Mutating a nanobody against a clostridial SCP2 domain

The target is an SCP2 sterol-binding domain-containing protein from Clostridia: MTYEQVVAKVKAKFADADASSIEGTQAIQINLEGKNVEGIFYIEAKDGKVNVEPYDYHDNWATVTIAPTNLLKILDGKLDPAAAYAADKVVINGSADAVMRILKLAK

The starting binder is a nanobody, numbered sequentially along its chain: DVQLVESGGGVVQPGGSLRLSCVASGYTLSRLPTGWYRQAPGKEREKVAHIYRRGQTTYADSAKGRFTISRDESKNTVYLQMNSLRPEDTAAYYCRAGFMDDTDSYWGQGTLVTVSS

Predicted complex (target, then binder):
Amino acid sequence: MTYEQVVAKVKAKFADADASSIEGTQAIQINLEGKNVEGIFYIEAKDGKVNVEPYDYHDNWATVTIAPTNLLKILDGKLDPAAAYAADKVVINGSADAVMRILKLAK
Amino acid sequence: DVQLVESGGGVVQPGGSLRLSCVASGYTLSRLPTGWYRQAPGKEREKVAHIYRRGQTTYADSAKGRFTISRDESKNTVYLQMNSLRPEDTAAYYCRAGFMDDTDSYWGQGTLVTVSS
Repeated sequence: MTYEQVVAKVKAKFADADASSIEGTQAIQINLEGKNVEGIFYIEAKDGKVNVEPYDYHDNWATVTIAPTNLLKILDGKLDPAAAYAADKVVINGSADAVMRILKLAK
Repeated sequence: DVQLVESGGGVVQPGGSLRLSCVASGYTLSRLPTGWYRQAPGKEREKVAHIYRRGQTTYADSAKGRFTISRDESKNTVYLQMNSLRPEDTAAYYCRAGFMDDTDSYWGQGTLVTVSS
């Protein structure tokens, strides 16, 4: 799986997401640190929608460091985010609440 | 055996600078990504800076513009240059080499940074 394929899968998880419950603009940055895939992208909740783009974010509420396989498992509902955090499978800088709010918008 | 050894910590005044070193033995640092983490008393450990295998760097918001991570392959060393230090930068600083989806990650012992008047 390539970086581009990971981002495409994440985009698909948020394509029909409803972010109307999110006040203002909230974003998290994802730093992928996988053995086969490294790279960054952001997930932005804005105007009732979620945007996933392969760029840095300047005013993000949190930064998430994670392997791509674990991110996809979380988005697919196959890995509990709290368990992953407790097992050091995810590192969060900033608002953990913002991370949970945004990731649970995935479909 | 793979070992990471940090050095360069100390006591400095606000506005000062320190350069932390993370020297690796038993493997070549360019084969693994390396990051710097810190933990202040009573706080959770946080990631401060990261350098990917290909040389791209990322920083926590708290470090951007003040800290620089770099790698010297000839010395098998990763550095964290810390400028404009503030009291909230006081922590134990650790380097980590490895991926997030691998059981083979390595931590240094830590080096203490104290920023106080």

Every structure and change in binding described here is a computed prediction, not a measurement.

After R53S, M100F and D102E, the binder is predicted to bind far more loosely. In the starting design, R53 in CDR2 forms a salt bridge with target E38, D102 in CDR3 forms another with target K35, and M100 lies against target E33, T65, I66 and A67, among others. Serine cannot replace the arginine's charge, and a rigid ring may not fit where methionine bends. The variant has no reliable pose, however, and the three effects cannot be separated. The starting design remains the baseline.

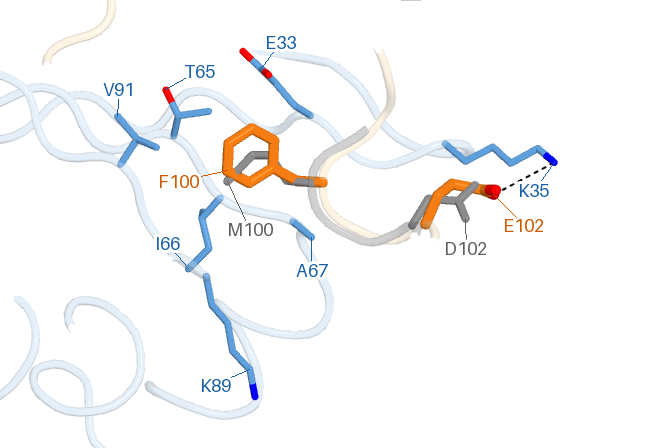
M100F and D102E near target E33, K35, T65 and A67, with old side chains in gray, new ones in orange and target residues in blue. Dashes in these pictures mark polar contacts in a single prediction; the text goes by what most predictions agree on, which may be fewer bonds.

If the binder is given R54Y, it is expected to bind the target better. R54 in CDR2 has no lasting contact, whereas the tyrosine rests on target N31, E33, G39 and I40. Its backbone hydrogen bonds to E33, and it also bonds to the backbone of G39. A broad ring plausibly covers this strand surface better than a flexible, charged chain. The pose shifts too: binder Y52 settles on target T65 and V91, framework K47 trades target E33 for D88, and framework Y37 and E44 lose their contacts. R54Y enters the baseline.

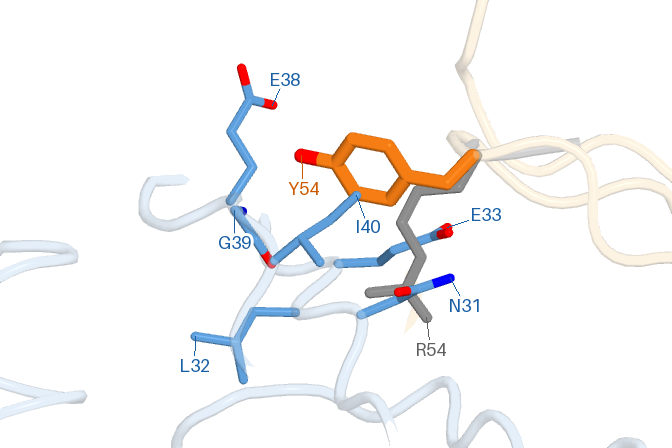
R54Y near target N31, E33, G39 and I40, with the old binder laid onto the new pose.

Carrying D102R, the binder is predicted to form a far weaker interaction than the baseline does. D102 now only grazes target K35, and the arginine variant finds no dependable pose. Even a marginal position can be sensitive to charge, and repulsion between the arginine and that lysine is a plausible cause. D102 stays.

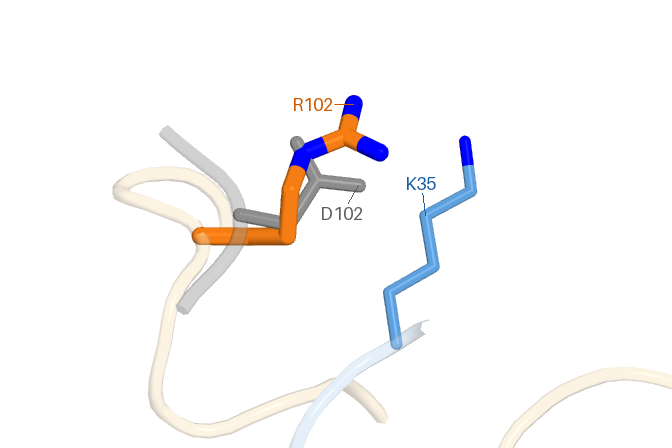
D102R beside target K35.

Y52L, Y54Q and Q56L together leave the nanobody a much weaker binder in the prediction. All three sit in CDR2, where Y52 covers target T65 and V91, Y54 covers the patch around target I40, and Q56 touches target T63 and N93. Removing two rings and a polar amide may strip too much from this surface, but no trustworthy pose emerges to show which loss matters. None is kept.

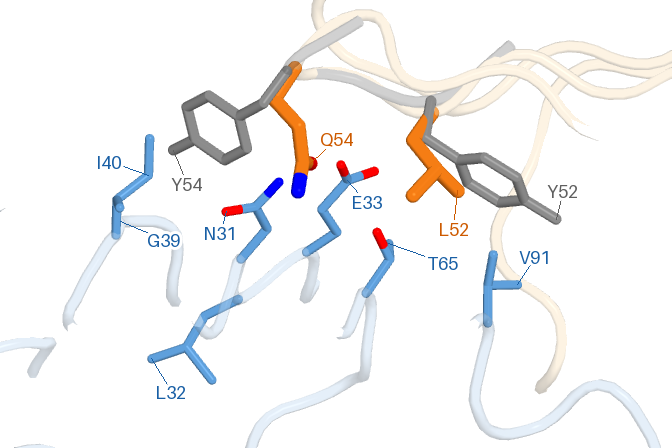
Y54Q and Y52L near target N31, E33, I40, T65 and V91, with the variant laid onto the earlier design's pose.

The D101Y variant, built from the baseline, is expected to be by far the weaker binder. D101 in CDR3 sits against target G34 and A67 and hydrogen bonds to the backbone of target K35. With tyrosine, the model cannot place the binder with confidence. A short, polar side chain seems to suit this spot between target loops, where a large ring may not fit. D101 is retained.

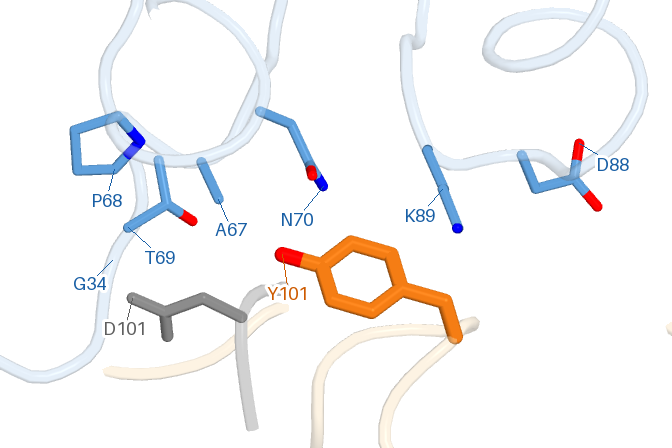
D101Y near target G34, A67, T69 and K89, with the variant laid onto the earlier design's pose.

Versus the baseline, the variant with Y54H, T57Q and D101F is modelled as a much weaker binder. It shrinks the ring at 54, changes a residue whose backbone bonds to target N93, and again puts an aromatic at 101. No convincing pose results. That echoes D101Y, although either CDR2 mutation could contribute. The baseline stands.

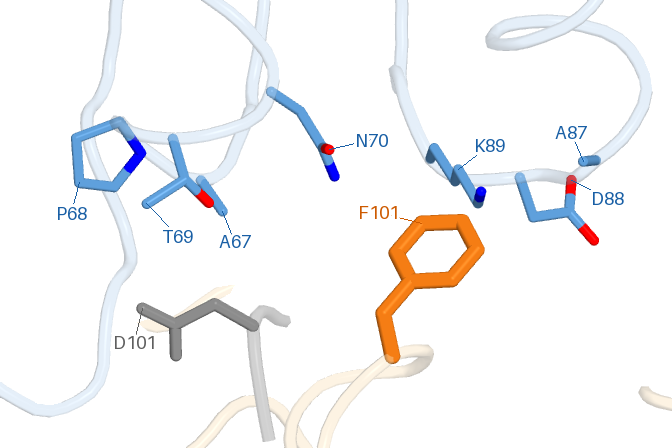
D101F near target A67, P68, T69 and K89, with the variant laid onto the earlier design's pose.

After R53F, the binder is expected to bind about as before. Phenylalanine gives up the salt bridge with target E38, yet it still leans on target E33 and E38 and keeps the backbone hydrogen bond to E33. This suggests that packing and backbone geometry matter more here than charge. With no clear gain, R53 stays.

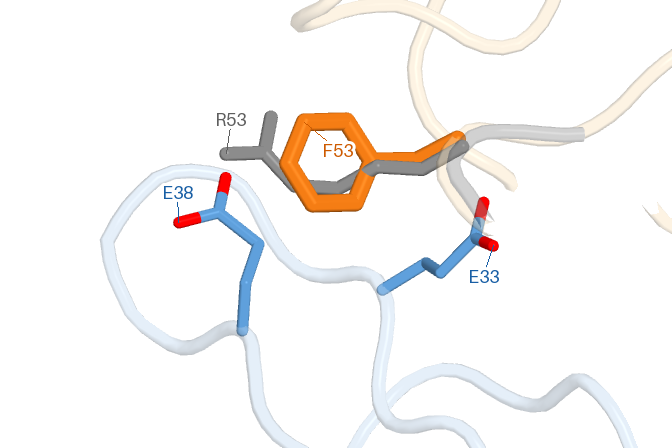
R53F beside target E33 and E38.

Given T58G, F99D and D101E, the binder is predicted to bind the target worse. Glycine at 58 loses the threonine's contact with target V91. Aspartate at 99 still touches target K35 but, unlike the phenylalanine, misses G34. Glutamate at 101 also leaves G34, while keeping the bond to the K35 backbone and adding one to T69 in a target helix. Binder Y54 loses its backbone bond to target E33 as well. The losses seem to outweigh the additions, though no single mutation can be blamed, and all three are dropped.

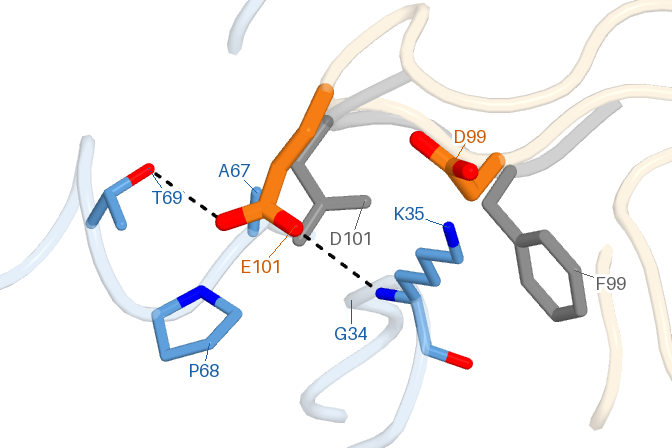
D101E and F99D near target G34, K35, A67 and T69.

Carrying P33A, the binder is predicted to interact more strongly than the baseline. This CDR1 proline only brushes target E33, and the alanine makes no persistent contact. The one addition is binder M100 against target A67, so the contacts explain little. Replacing proline frees the backbone and may let neighbouring loops settle differently. P33A is carried forward.

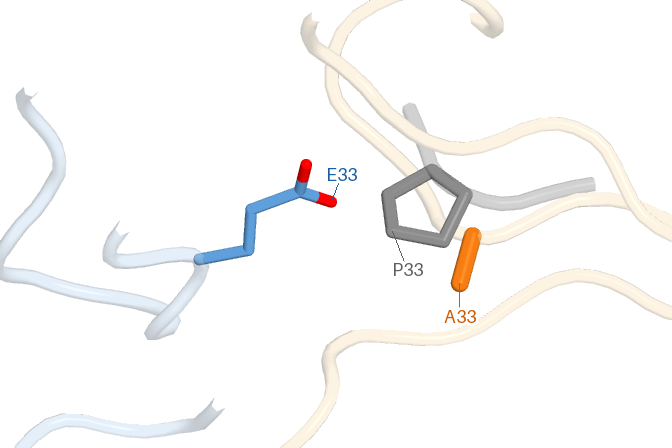
Binder mutation P33A near target E33.

R53Y, Q56H and F99T leave the nanobody a far weaker predicted binder. The original residues meet target E33 and E38, T63 and N93, and G34 and K35, respectively, and the variant has no credible pose. Since position 53 tolerates phenylalanine, suspicion falls more on the altered side chain at 56 or the lost ring at 99, but neither is isolated here. The baseline is unchanged.

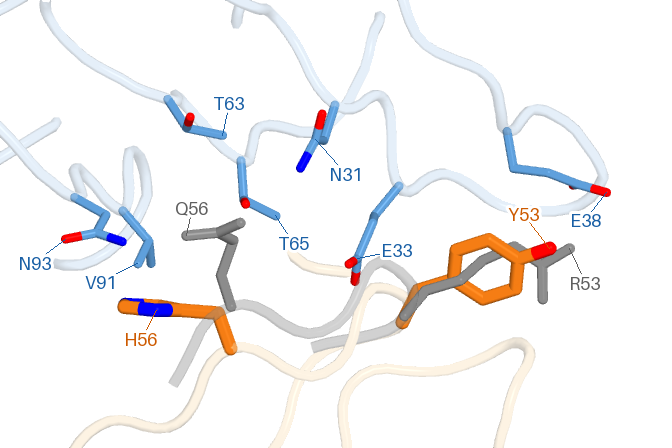
Q56H and R53Y near target E33, E38, T63 and N93.

The Y52R variant is built from the baseline and is expected to bind much more weakly. Y52 lies on target T65 and V91, whose short, branched side chains offer a largely nonpolar platform. Arginine puts a flexible chain and a charge there, and the model no longer settles on a pose. The platform appears to favor a flat ring, so Y52 stays.

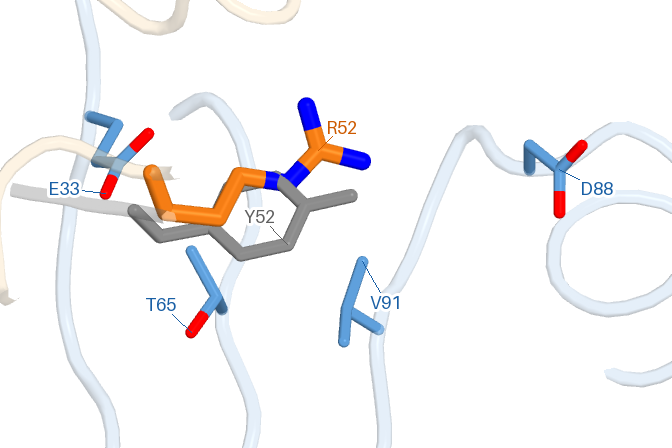
Y52R near target E33, T65, D88 and V91.

Versus the baseline, the D102E variant is computed to be about as good a binder. D102 makes no stable contact at this stage, while the longer glutamate reaches target K35 and forms a salt bridge. Meanwhile, binder F99 slips off target G34 and M100 off target A67. These changes may cancel, a reminder that a new salt bridge need not bring a net gain. The mutation is not adopted on its own.

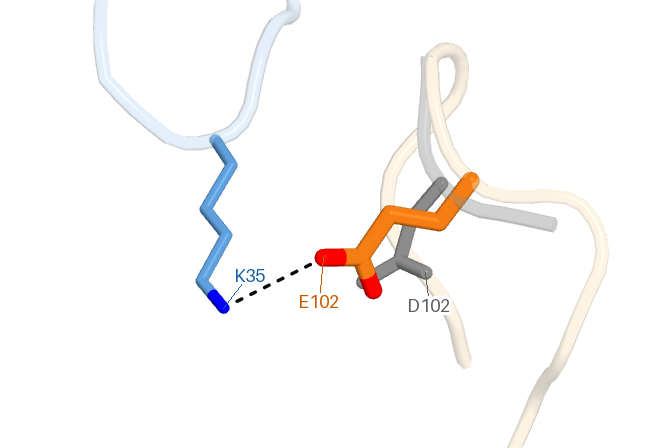
D102E next to target K35.

After T34V, G98Y and D102E, the binder is predicted to bind more tightly. Glutamate again pairs with target K35, but neither binder position 34 in CDR1 nor 98 in CDR3 holds a contact before or after. Binder F99 loses target G34, and M100 loses target E33 and I66, so the contacts do not account for the gain. Because D102E alone is neutral, the benefit presumably involves one or both of the other mutations, perhaps through loop shape. All three join the baseline.

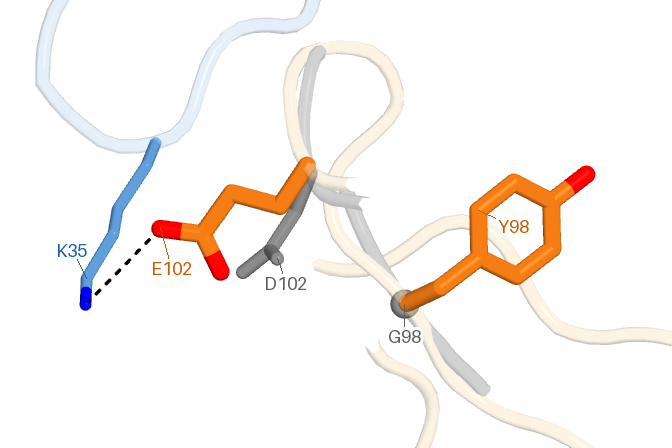
D102E and G98Y, shown with target K35.

If the binder is given Y52V, T57I and D101L, it is expected to bind far worse. Valine removes the ring from target T65 and V91, isoleucine alters the residue whose backbone meets target N93, and leucine's side chain has no polar group to offer the target K35 backbone. The variant cannot be placed reliably. This fits the earlier sensitivity of positions 52 and 101 without distinguishing between them, and nothing is kept.

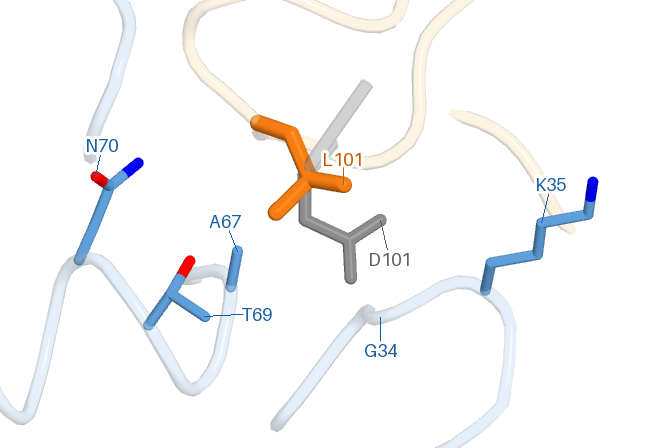
D101L near target G34, K35, A67 and T69.

Carrying R53N, Y54H and M100L, the binder forms a predicted interaction weaker than that of the baseline. Asparagine at 53 replaces the salt bridge to target E38 with a hydrogen bond. Histidine at 54 keeps target N31 and E33, adding a bond to the latter, but no longer reaches G39 or I40. Leucine at 100 touches target E33 and I66 as well as T65. Reduced coverage by the smaller ring is a reasonable suspect, though the mutations are not separated. The baseline holds.

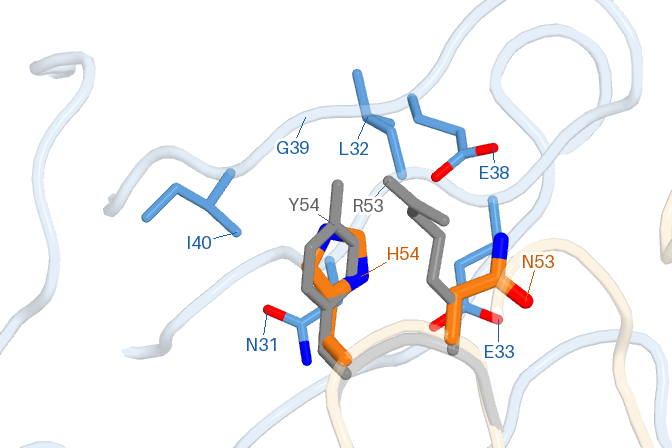
Y54H and R53N near target N31, E33, E38, G39 and I40.

Y54F leaves the nanobody about as good a binder, according to the model. Without the hydroxyl, the bond to the target G39 backbone disappears, but the ring still covers target N31, E33, G39 and I40 and now touches E38. The benefit of R54Y therefore seems to come mainly from the ring. Y54 remains.

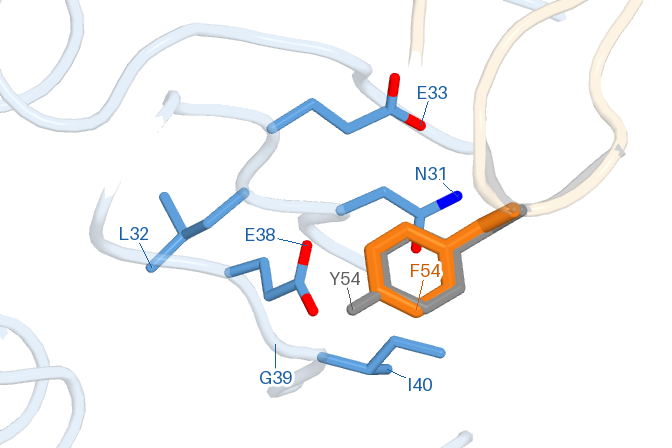
Y54F near target N31, E33, E38, G39 and I40.

The Y52M variant, made from the baseline, is predicted to be much the weaker binder. Methionine touches the same target residues, T65 and V91. Elsewhere, binder R53 stops packing on target E38 and bonds to the target G34 backbone, while M100 gains contacts. These shifts do not explain so large a drop. Together with Y52R, the result suggests that the shape and rigidity of the ring matter, and that greasiness alone is insufficient. Y52 is kept.

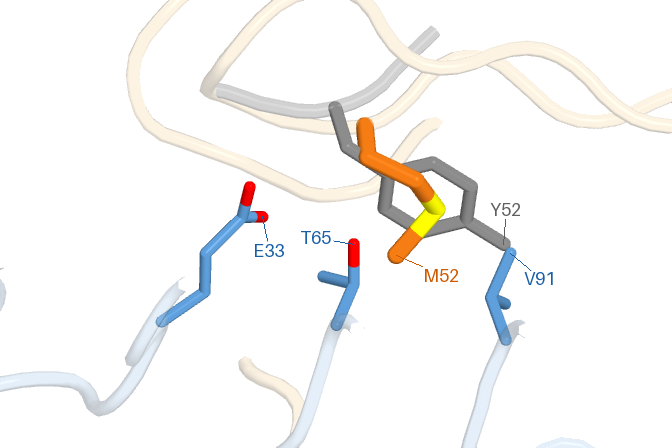
Y52M near target E33, T65 and V91.

Versus the baseline, the F99S variant is modelled as a far weaker binder. F99 rests against target K35, and serine loses that contact. Binder E102 also loses its salt bridge with K35, which pairs with binder D104 instead, and Y54 loses its backbone bond to target E33. The ring may brace the lysine's hydrocarbon stem and help hold the loops in register, consistent with the poor showing of designs containing F99D or F99T. F99 stays.

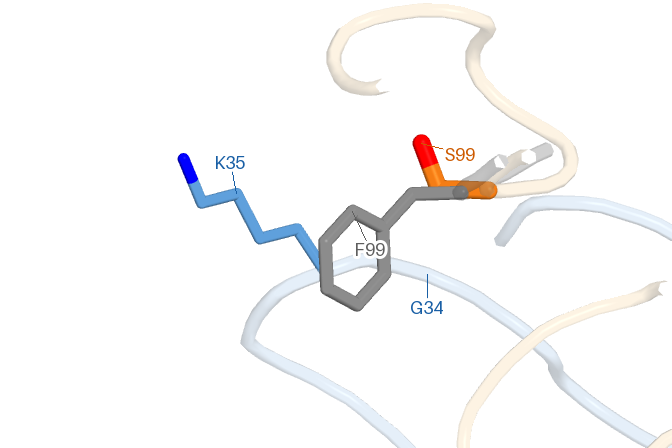
F99S near target G34 and K35.

After R31H, Y54P and D101R, the binder is expected to bind far more loosely. Binder R31 in CDR1 forms a salt bridge with target E38 in this baseline, which histidine is unlikely to preserve. Proline at 54 removes both the aromatic ring and the backbone NH, and arginine at 101 brings bulk and positive charge close to target K35. Any of these could explain why no secure pose is found, and none is carried forward.

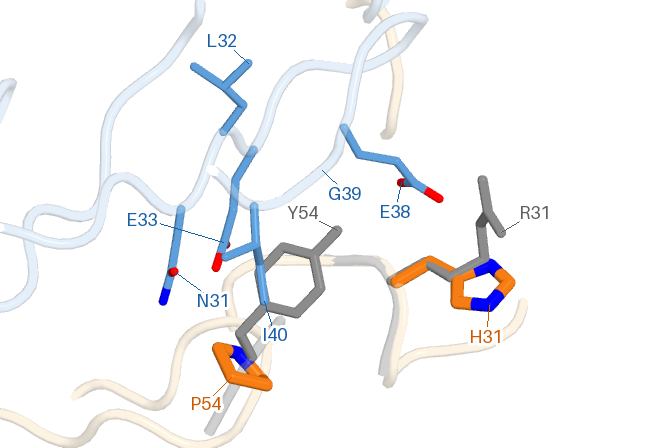
Y54P and R31H near target N31, E33, E38 and I40, with the variant laid onto the earlier design's pose.

The best design overall carries P33A, T34V, R54Y, G98Y and D102E. Its interface is modelled with confidence, and it is predicted to bind far better than the starting nanobody.

Its sequence is: DVQLVESGGGVVQPGGSLRLSCVASGYTLSRLAVGWYRQAPGKEREKVAHIYRYGQTTYADSAKGRFTISRDESKNTVYLQMNSLRPEDTAAYYCRAYFMDETDSYWGQGTLVTVSS

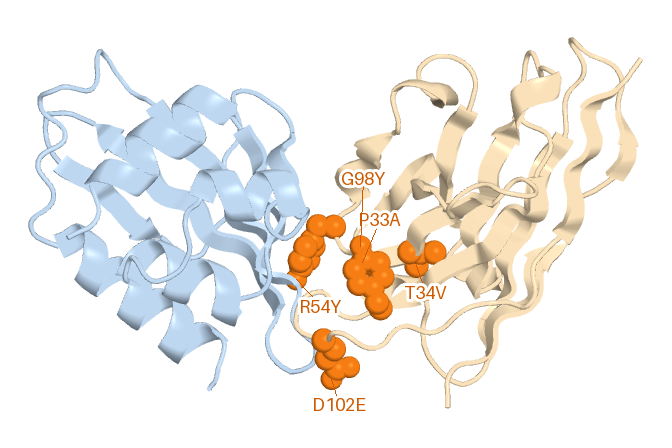
The final complex, with the target in pale blue, the binder in pale orange and side chains that differ from the start as orange spheres.

The predictions favor a binder that lays aromatic CDR2 side chains across the target's strands. Position 52 prefers tyrosine on target T65 and V91, and position 54 takes tyrosine or phenylalanine over target N31, E33, G39 and I40. Position 53 accepts arginine or phenylalanine, with its backbone bonded to target E33. Binder Q56 and T57 meet target N93, M100 rests on target T65, and R31 and K47 pair with target E38 and D88, although none of these is tested alone.

Around target K35, the predictions favor phenylalanine at binder position 99, a short, polar aspartate at 101 and either acidic residue at 102. Away from direct contact, they favor alanine over proline at binder position 33, and V34 and Y98 in combination with E102. They argue against removing the rings at 52, 54 or 99, adding bulk at 101, or placing a positive charge beside the target's K35.